The target is a bacterial PIN domain-containing nucleic acid-binding protein.

Target sequence: MTEKSEKYLIDSNIIIYHLNGENSATEFLRSNVSQSYISRITFIEVLSFDFMKDEKEDVLNLLRRFEIIDTTDAIAMRAIENRKLKKIKLADNIIASTAQVDDLVLVTKNIKDFNGLNVRVLNIFA

Starting minibinder: QSSNDEFFGLFLLSVQTRRRIARLEAEAEERGLSPEEVRERMREIFEEQLEALRRANPSPEEVEEFREMERSYLQ

This is the structural model for those sequences.
């Protein structure tokens, strides 16, 4: 059977680690960009950092190299169901819900934040 | 999706490199670093970033574009 490519949802901390020089994050992004997505929540979170003017344009252009998934009704409904299973911050819940609805592997350092949810999680630093 | 792959390794490292240099320049202004000290630290940044680029299995064109960036900063 031919290989099925994994598709990834990249969390904010992976982007920030790359921007701060973490080689593992950079290598993962480089190797997987064609299969990688970000949530609109991640877009907002990353661009909310206090960047210098020239840095912000670079970061915006970087984020736009990924396909961005907006929060649809289906994702919102999934987030409501997730709240029944786990007390979870809204931003994390929408990110997890995006991964669940679109069948993506959530790439993040904080795998414990998603314990108990039906979402596949990958910590590239482990 | 394939257009997103084109020179992406170079793009990633260029963004990171410009960010590191901008922070060095801000530190230099705040602490009064000499132009020679700033240039030496820039050189170190570019050496580290070139190493990272080479690990990404770059094309010769990607390496040359990165070297051009380096030259423009160290002039």
């Amino acid at each position: 059977m031919t290989e099925k490519s994994e598709k990834y949802l990249i969390d904010s901390n992976i982007i920030i680690y790359h921007l701060n020089g973490e080689n593992s994050a950079t290598e993962f992004l480089r190797s997987n960009v064609s299969q990688s997505y970000i949530s609109r929540i991640t877009f907002i979170e990353v661009l909310s950092f206090d960047f210098m003017k020239d840095e912000k344009e670079d970061v915006l252009n970087l984020l736009r190299r990924f396909e961005i998934i907006d929060t649809t009704d289906a994702i919102a409904m999934r987030a409501i169901e997730n709240r029944k299973l786990k007390k979870i911050k809204l931003a994390d819940n929408i990110i997890a819900s995006t991964a669940q609805v679109d069948d993506l592997v959530l790439v993040t350092k904080n795998i414990k934040d998603f314990n108990g949810l039906n979402v596949r999680v990958l910590n590239i630093f482990a | 999706q394939s257009s997103n792959d084109e020179f992406f390794g170079l793009f990633l490292l260029s963004v990171q490199t410009r960010r590191r240099i901008a922070r060095l320049e801000a530190e230099a202004e705040e602490r009064g670093l000499s132009p020679e000290e700033v240039r030496e630290r820039m050189r170190e940044i570019f050496e580290e970033q070139l190493e990272a680029l080479r690990r990404a299995n770059p094309s010769p064109e990607e390496v040359e574009e990165f070297r051009e960036m380096e030259r423009s900063y160290l002039q």

All structures and outcomes here are computed predictions rather than measurements, so real binding may differ.

The first mutant combines G9Y, L12D and R19Y. The binder's Gly9 only grazes target Arg30, but Leu12 rests against target His18, Leu29 and Arg30, and Arg19 forms a salt bridge with target Glu55. The swaps are predicted to destabilize the complex severely. No reliable pose emerges, though putting a charge in a greasy contact and removing a salt bridge could both be costly.

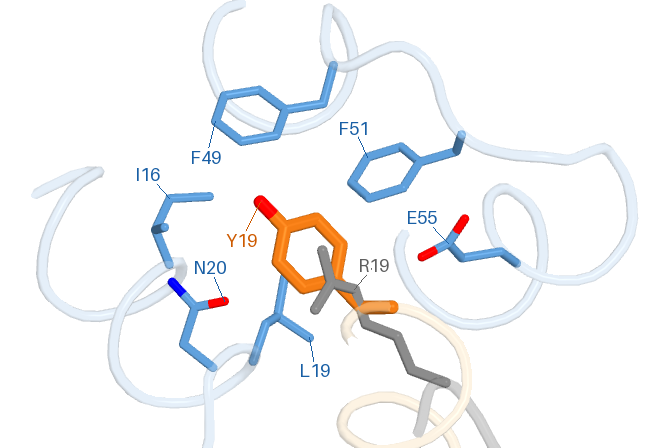
R19Y near target Leu19, Asn20 and Glu55, with the old side chain gray, the new one orange and target residues blue. Throughout, dashed lines are the polar contacts of just the one model drawn; the discussion ignores those that don't recur across predictions.

Next come F11L and L13I in the starting binder's first helix. Phe11 lies against target Asn61, Leu62 and Arg65, while Leu13 skims target Thr26. This mutant is expected to bind better, and it becomes the incumbent. Leu11 retains the Leu62 and Arg65 contacts, and Ile13 stays peripheral. An aliphatic side chain may fit position 11 better than a ring, although neither swap is tested alone.

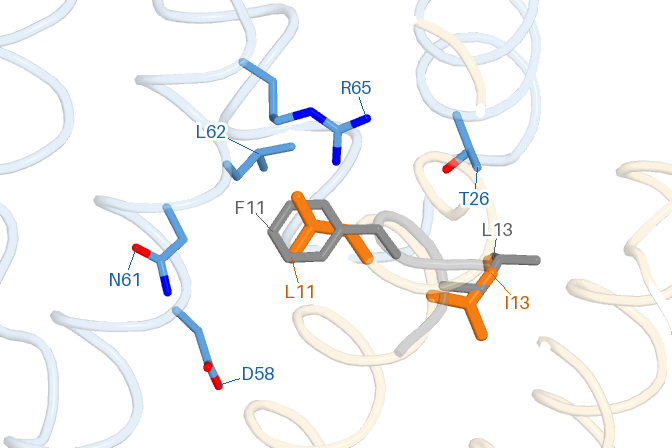
F11L and L13I with target Thr26, Asn61, Leu62 and Arg65.

F8K, L11F and L12P restore the ring at 11 while replacing Leu12 and Phe8, which nestles among target Leu29, Arg30, Val33, Leu62, Arg65 and Phe66. Predicted affinity drops sharply, and the binder cannot be placed with confidence. Lysine probably suits that largely hydrophobic patch poorly, and proline tends to break helices.

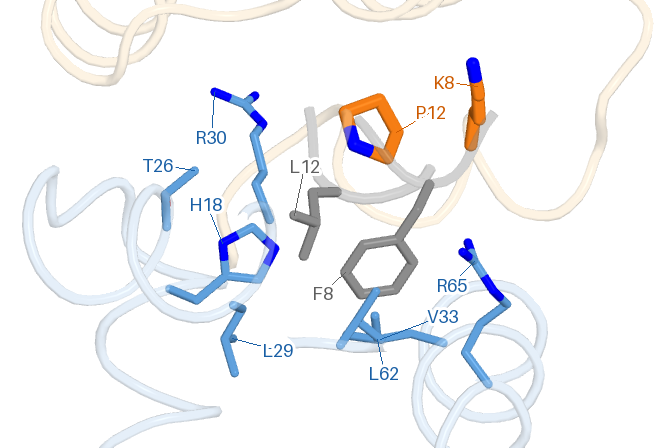
F8K and L12P with target His18, Leu29, Val33 and Leu62.

F7G, A22V and R55E alter fringe residues: Phe7 brushes target Arg65, Ala22 target Met52, and Arg55 target Asn23 and Glu27. Should the binder carry all three, its affinity is expected to hold about steady, so the incumbent stays. Val22 now reaches target Met52 and Glu55, while the other two remain marginal. Extra contact need not bring a net gain.

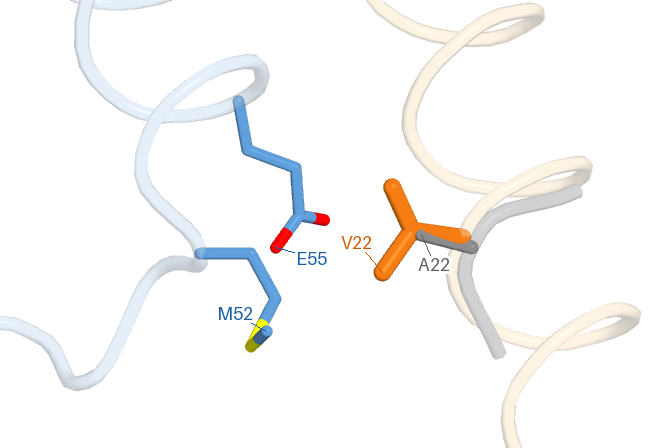
A22V beside target Met52 and Glu55.

L12W, V15R and R18K change Leu12 along with Val15, which leans on target Asp58, and Arg18, which pairs with that same aspartate. With these swaps, the modelled binder appears to bind far less tightly. There is no dependable pose to inspect, but tryptophan and arginine may simply crowd this face of the helix.

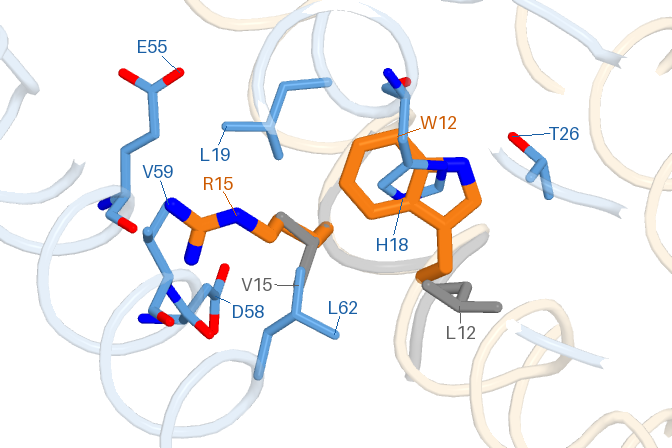
L12W and V15R laid onto the incumbent's pose, near target His18, Asp58 and Leu62.

S2T and Q16K replace Ser2, which hardly reaches target Ser34, and Gln16, which hydrogen-bonds to the backbone of target His18. The pair greatly destabilizes the predicted complex. Thr2 makes no lasting contact, and Lys16 trades the backbone bond for bonds to target Asn23 and Thr26. Those new partners may be poor compensation for the fit of glutamine's neutral amide.

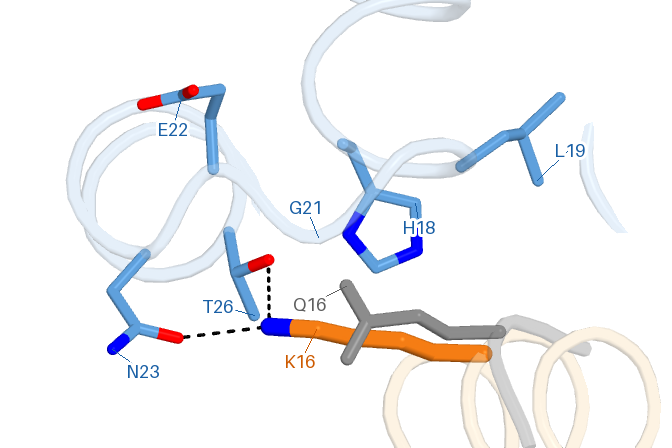
Q16K among target His18, Gly21, Asn23 and Thr26.

L11Y and R55L act on Leu11, which sits against target Leu62 and Arg65, and on the peripheral Arg55. The binder is predicted to be less able to bind. Leu55 stays peripheral, while Tyr11 adds contact with target Asn61 and a hydrogen bond to the Leu62 backbone. However, binder Asn4 and Glu6 lose their backbone bonds to target Arg65, suggesting that the ring disturbs the neighboring loop.

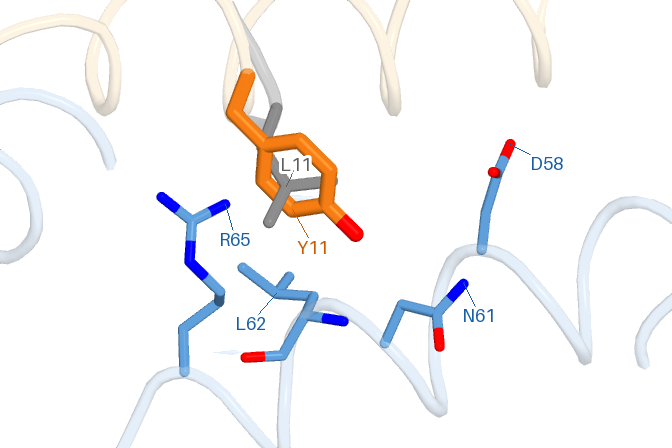
L11Y with target Asn61, Leu62 and Arg65.

N4D and R19K change Asn4, whose backbone bonds to target Arg65, and Arg19, which engages target Leu19, Asn20 and Glu55. Computed affinity falls steeply, leaving no trustworthy pose. Lysine keeps the charge but may not reproduce arginine's spread of hydrogen bonds, and the new aspartate could also contribute.

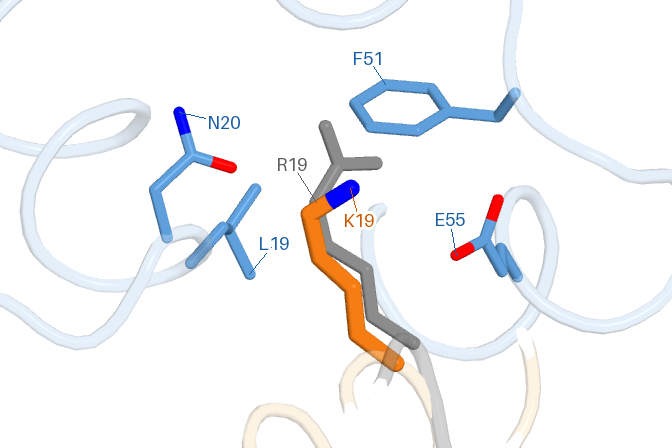
R19K near target Leu19, Asn20 and Glu55.

F7G returns, now with A56F in the second helix. Phe7 only skirts target Arg65, and Ala56 touches target Arg30. Should the binder carry both, its affinity is predicted to rise, making this the new incumbent. Gly7 remains marginal, while Phe56 covers target Thr26 as well as Arg30. That broader packing is a plausible cause, though a more flexible loop may help too.

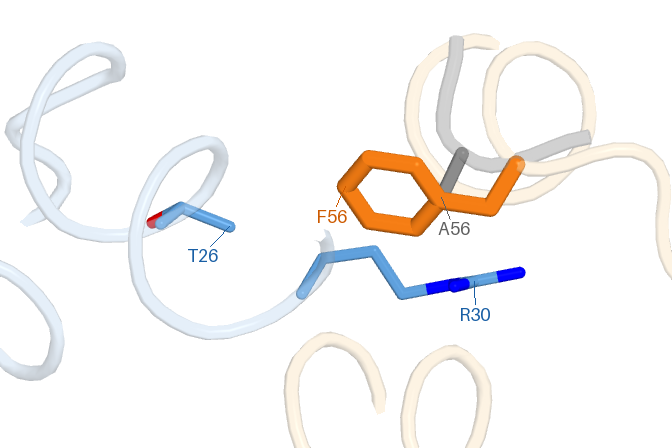
A56F beside target Thr26 and Arg30.

E6W, L12T and Q16T replace Glu6, whose backbone bonds to target Arg65, and Leu12 and Gln16, which both hold target His18. With these swaps, the binder appears much more weakly bound in the prediction. Trp6 keeps its backbone bond. Thr12 bonds to His18 but gives up target Leu29, Arg30 and Leu62, and Thr16 loses glutamine's hydrogen bonds. Threonine is probably too short for either job.

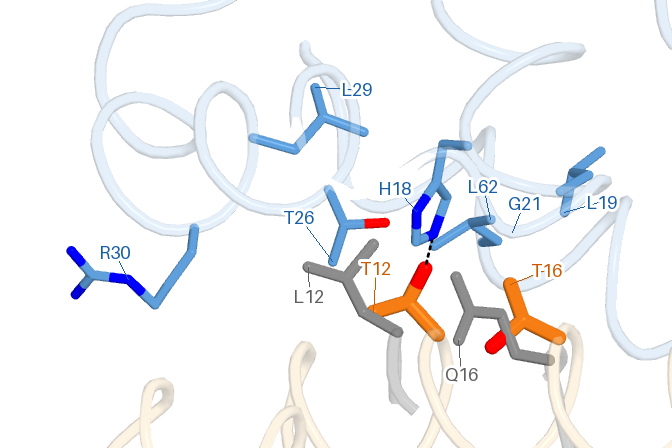
L12T and Q16T with target His18, Thr26, Leu29 and Leu62.

N4S and F56Y alter Asn4, now only loosely touching target Ser34 and Arg65, and Phe56, which lies over target Thr26 and Arg30. Together they destabilize the modelled complex. Ser4 gains a backbone bond to Arg65 and Tyr56 keeps the same partners, so the local contacts do not explain it. Elsewhere, binder Gln16 and Arg19 each lose a hydrogen bond, perhaps reflecting a shifted helix.

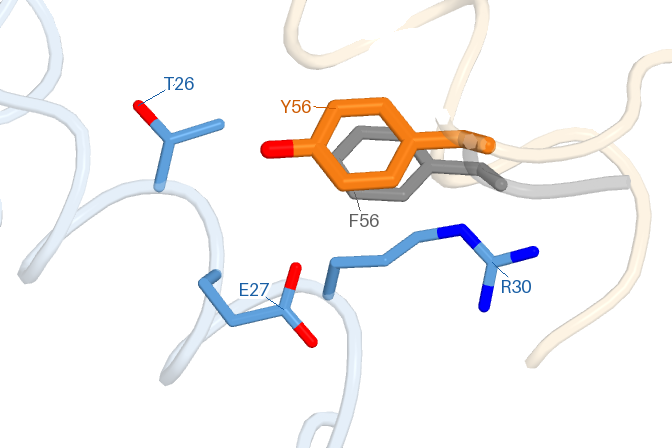
F56Y with target Thr26, Glu27 and Arg30.

N4S is then paired with F8K, changing the loosely engaged Asn4 and the ring seated among target Leu29, Val33, Leu62 and Phe66. This mutant is expected to be far less able to bind, and no convincing pose is found. Both mutants carrying Lys8 fare alike, which suggests that the patch needs a hydrophobic partner.

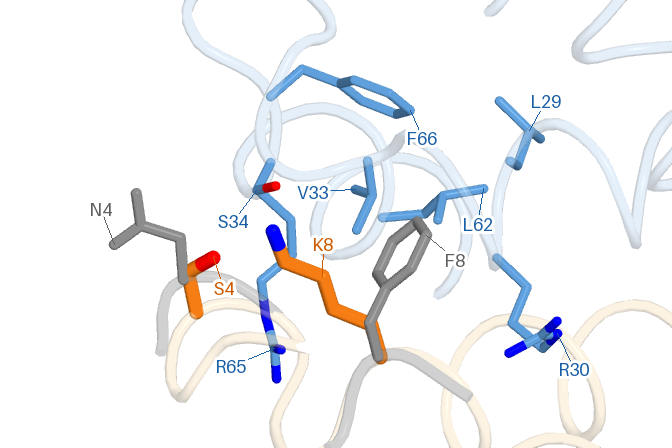
F8K and N4S with target Leu29, Val33, Ser34, Arg65 and Phe66.

G7Y and R23W put aromatics in place of Gly7, at the edge of target Arg65, and Arg23, which forms a salt bridge with target Glu55. Predicted affinity is roughly maintained, and the incumbent stays. Tyr7 remains marginal, and Trp23 just brushes target Met52. The salt bridge from position 23 therefore looks dispensable.

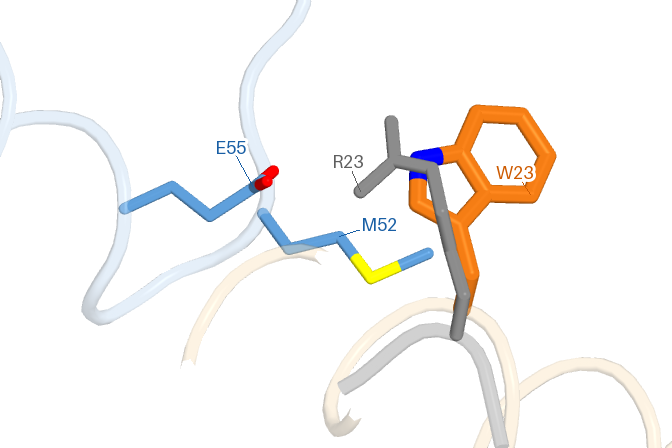
R23W near target Met52 and Glu55.

L11F and R19M replace the leucine against target Leu62 and Arg65 and the arginine bonded to target Leu19, Asn20 and Glu55. If the binder carries them, its affinity is expected to fall. Phe11 regains target Asn61, but binder Phe8 loses target Leu62. Met19 lies against target Leu19, Phe51 and Glu55 without any polar bonds. Either crowding at 11 or lost bonding at 19 could be responsible.

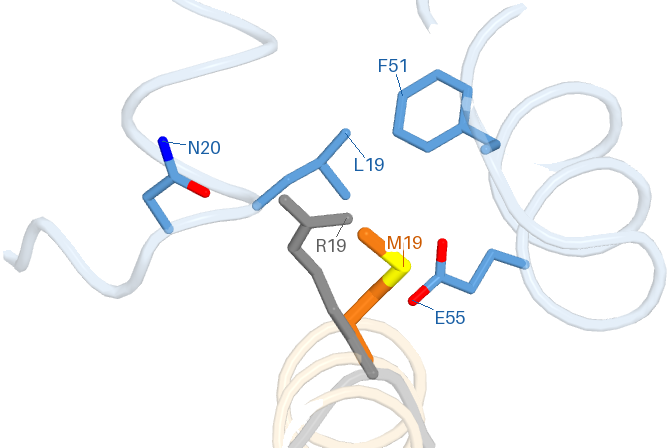
R19M with target Leu19, Asn20, Phe51 and Glu55.

E6S and L12P change residues whose backbones bond to the target, Glu6 to Arg65 and Leu12 to His18. With this pair, computed binding appears far weaker, and the binder's placement is uncertain. As before, proline likely distorts the helix while removing leucine's packing.

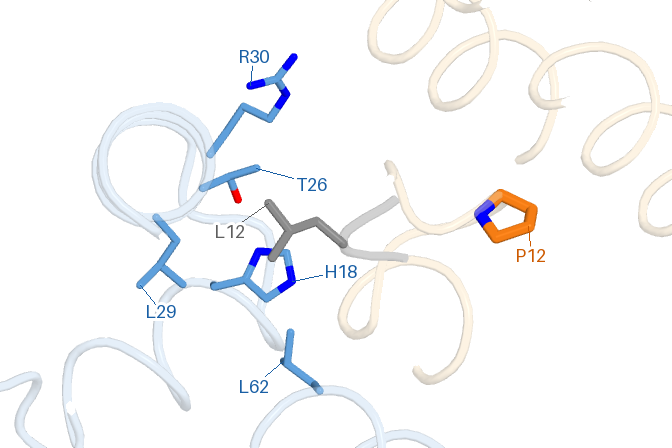
L12P laid onto the incumbent's pose, near target His18, Leu29 and Arg30.

L12S and R19T shorten the leucine that reaches target Leu29, Arg30 and Leu62 and the arginine paired with target Glu55. The predicted result is a strongly destabilized complex. Ser12 only hydrogen-bonds to target His18, and Thr19 scarcely reaches arginine's former partners. Small polar residues seem unable to span either gap.

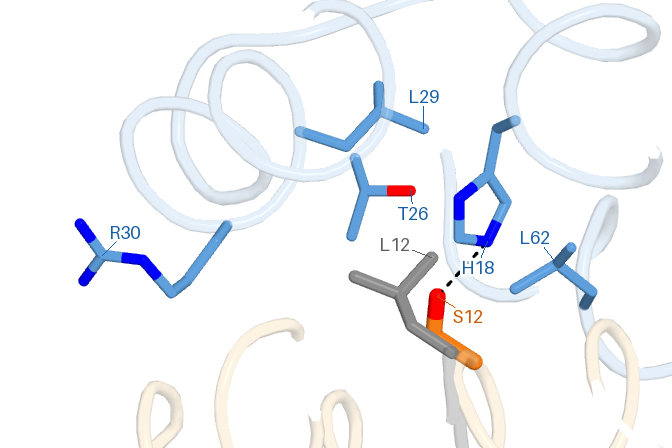
L12S with target His18, Leu29, Arg30 and Leu62.

L11M and E44R change Leu11, against target Leu62 and Arg65, and Glu44, which has no consistent target contact. The mutant is predicted to bind about as well, so neither swap is kept. Met11 has leucine's partners and Arg44 stays out of the interface, consistent with position 11 accepting nonaromatic hydrophobic side chains.

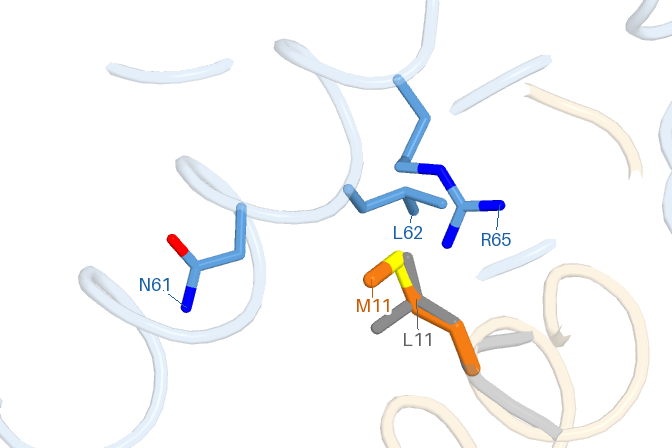
L11M beside target Asn61, Leu62 and Arg65.

E6D, R23Y and F56L replace Glu6, backbone-bonded to target Arg65, Arg23, paired with target Glu55, and Phe56, over target Thr26 and Arg30. Predicted affinity increases, and this mutant becomes the incumbent. Asp6 keeps the backbone bond, Tyr23 settles against target Met52, and Leu56 adds target Glu27. Better packing around the rim may explain the gain, but no single swap can be credited.

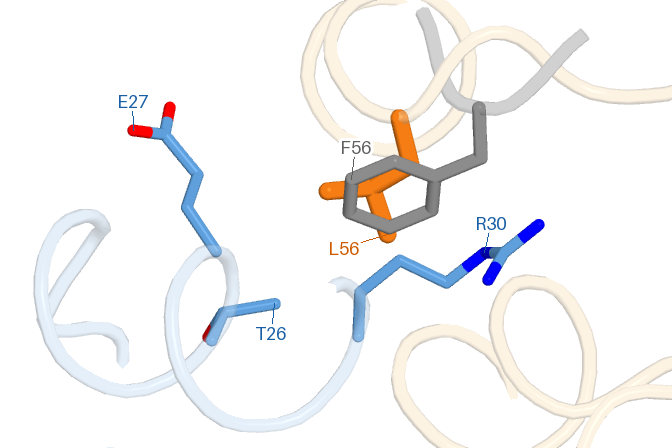
F56L with target Thr26, Glu27 and Arg30.

That mutant is the best overall, with a confidently modelled interface and far better predicted binding than the start. It carries E6D, F7G, F11L, L13I, R23Y and A56L.

Final sequence: QSSNDDGFGLLLISVQTRRRIAYLEAEAEERGLSPEEVRERMREIFEEQLEALRRLNPSPEEVEEFREMERSYLQ

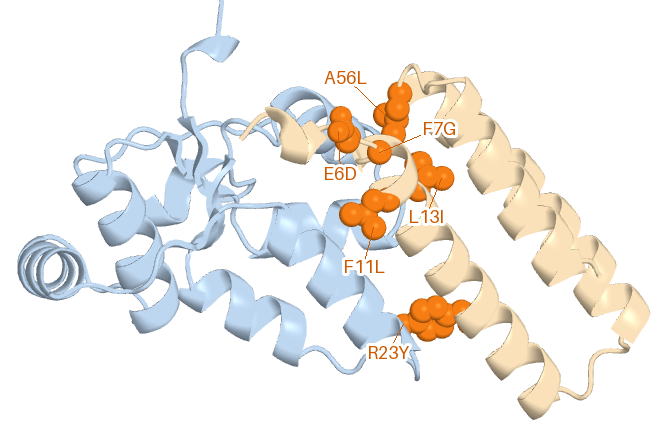
The final complex, with the target pale blue, the binder pale orange and side chains that differ from the start as orange spheres.

For this target, the predictions favor a helix that presents hydrophobic residues followed by long polar ones. Binder Phe8 and Leu12 cover the patch around target Leu29 and Leu62, supported by leucine or methionine at 11. Gln16 supplies an amide for target His18 and Thr26, Val15 and Arg18 meet target Asp58, and Arg19 ties together target Leu19, Asn20 and Glu55. At the rim, the favored combination has Tyr23 against target Met52 and Leu56 over target Thr26, Glu27 and Arg30. The binder's opening loop holds target Arg65 through its backbone, and position 7 seems permissive.

The predictions argue against lysine at 8 or 16, aromatics at 11, proline, tryptophan or small polar or charged residues at 12, and replacing Arg19, even with lysine. Because the swaps come in groups, these warnings are firmest where different mutants agree, at positions 8, 11, 12 and 19.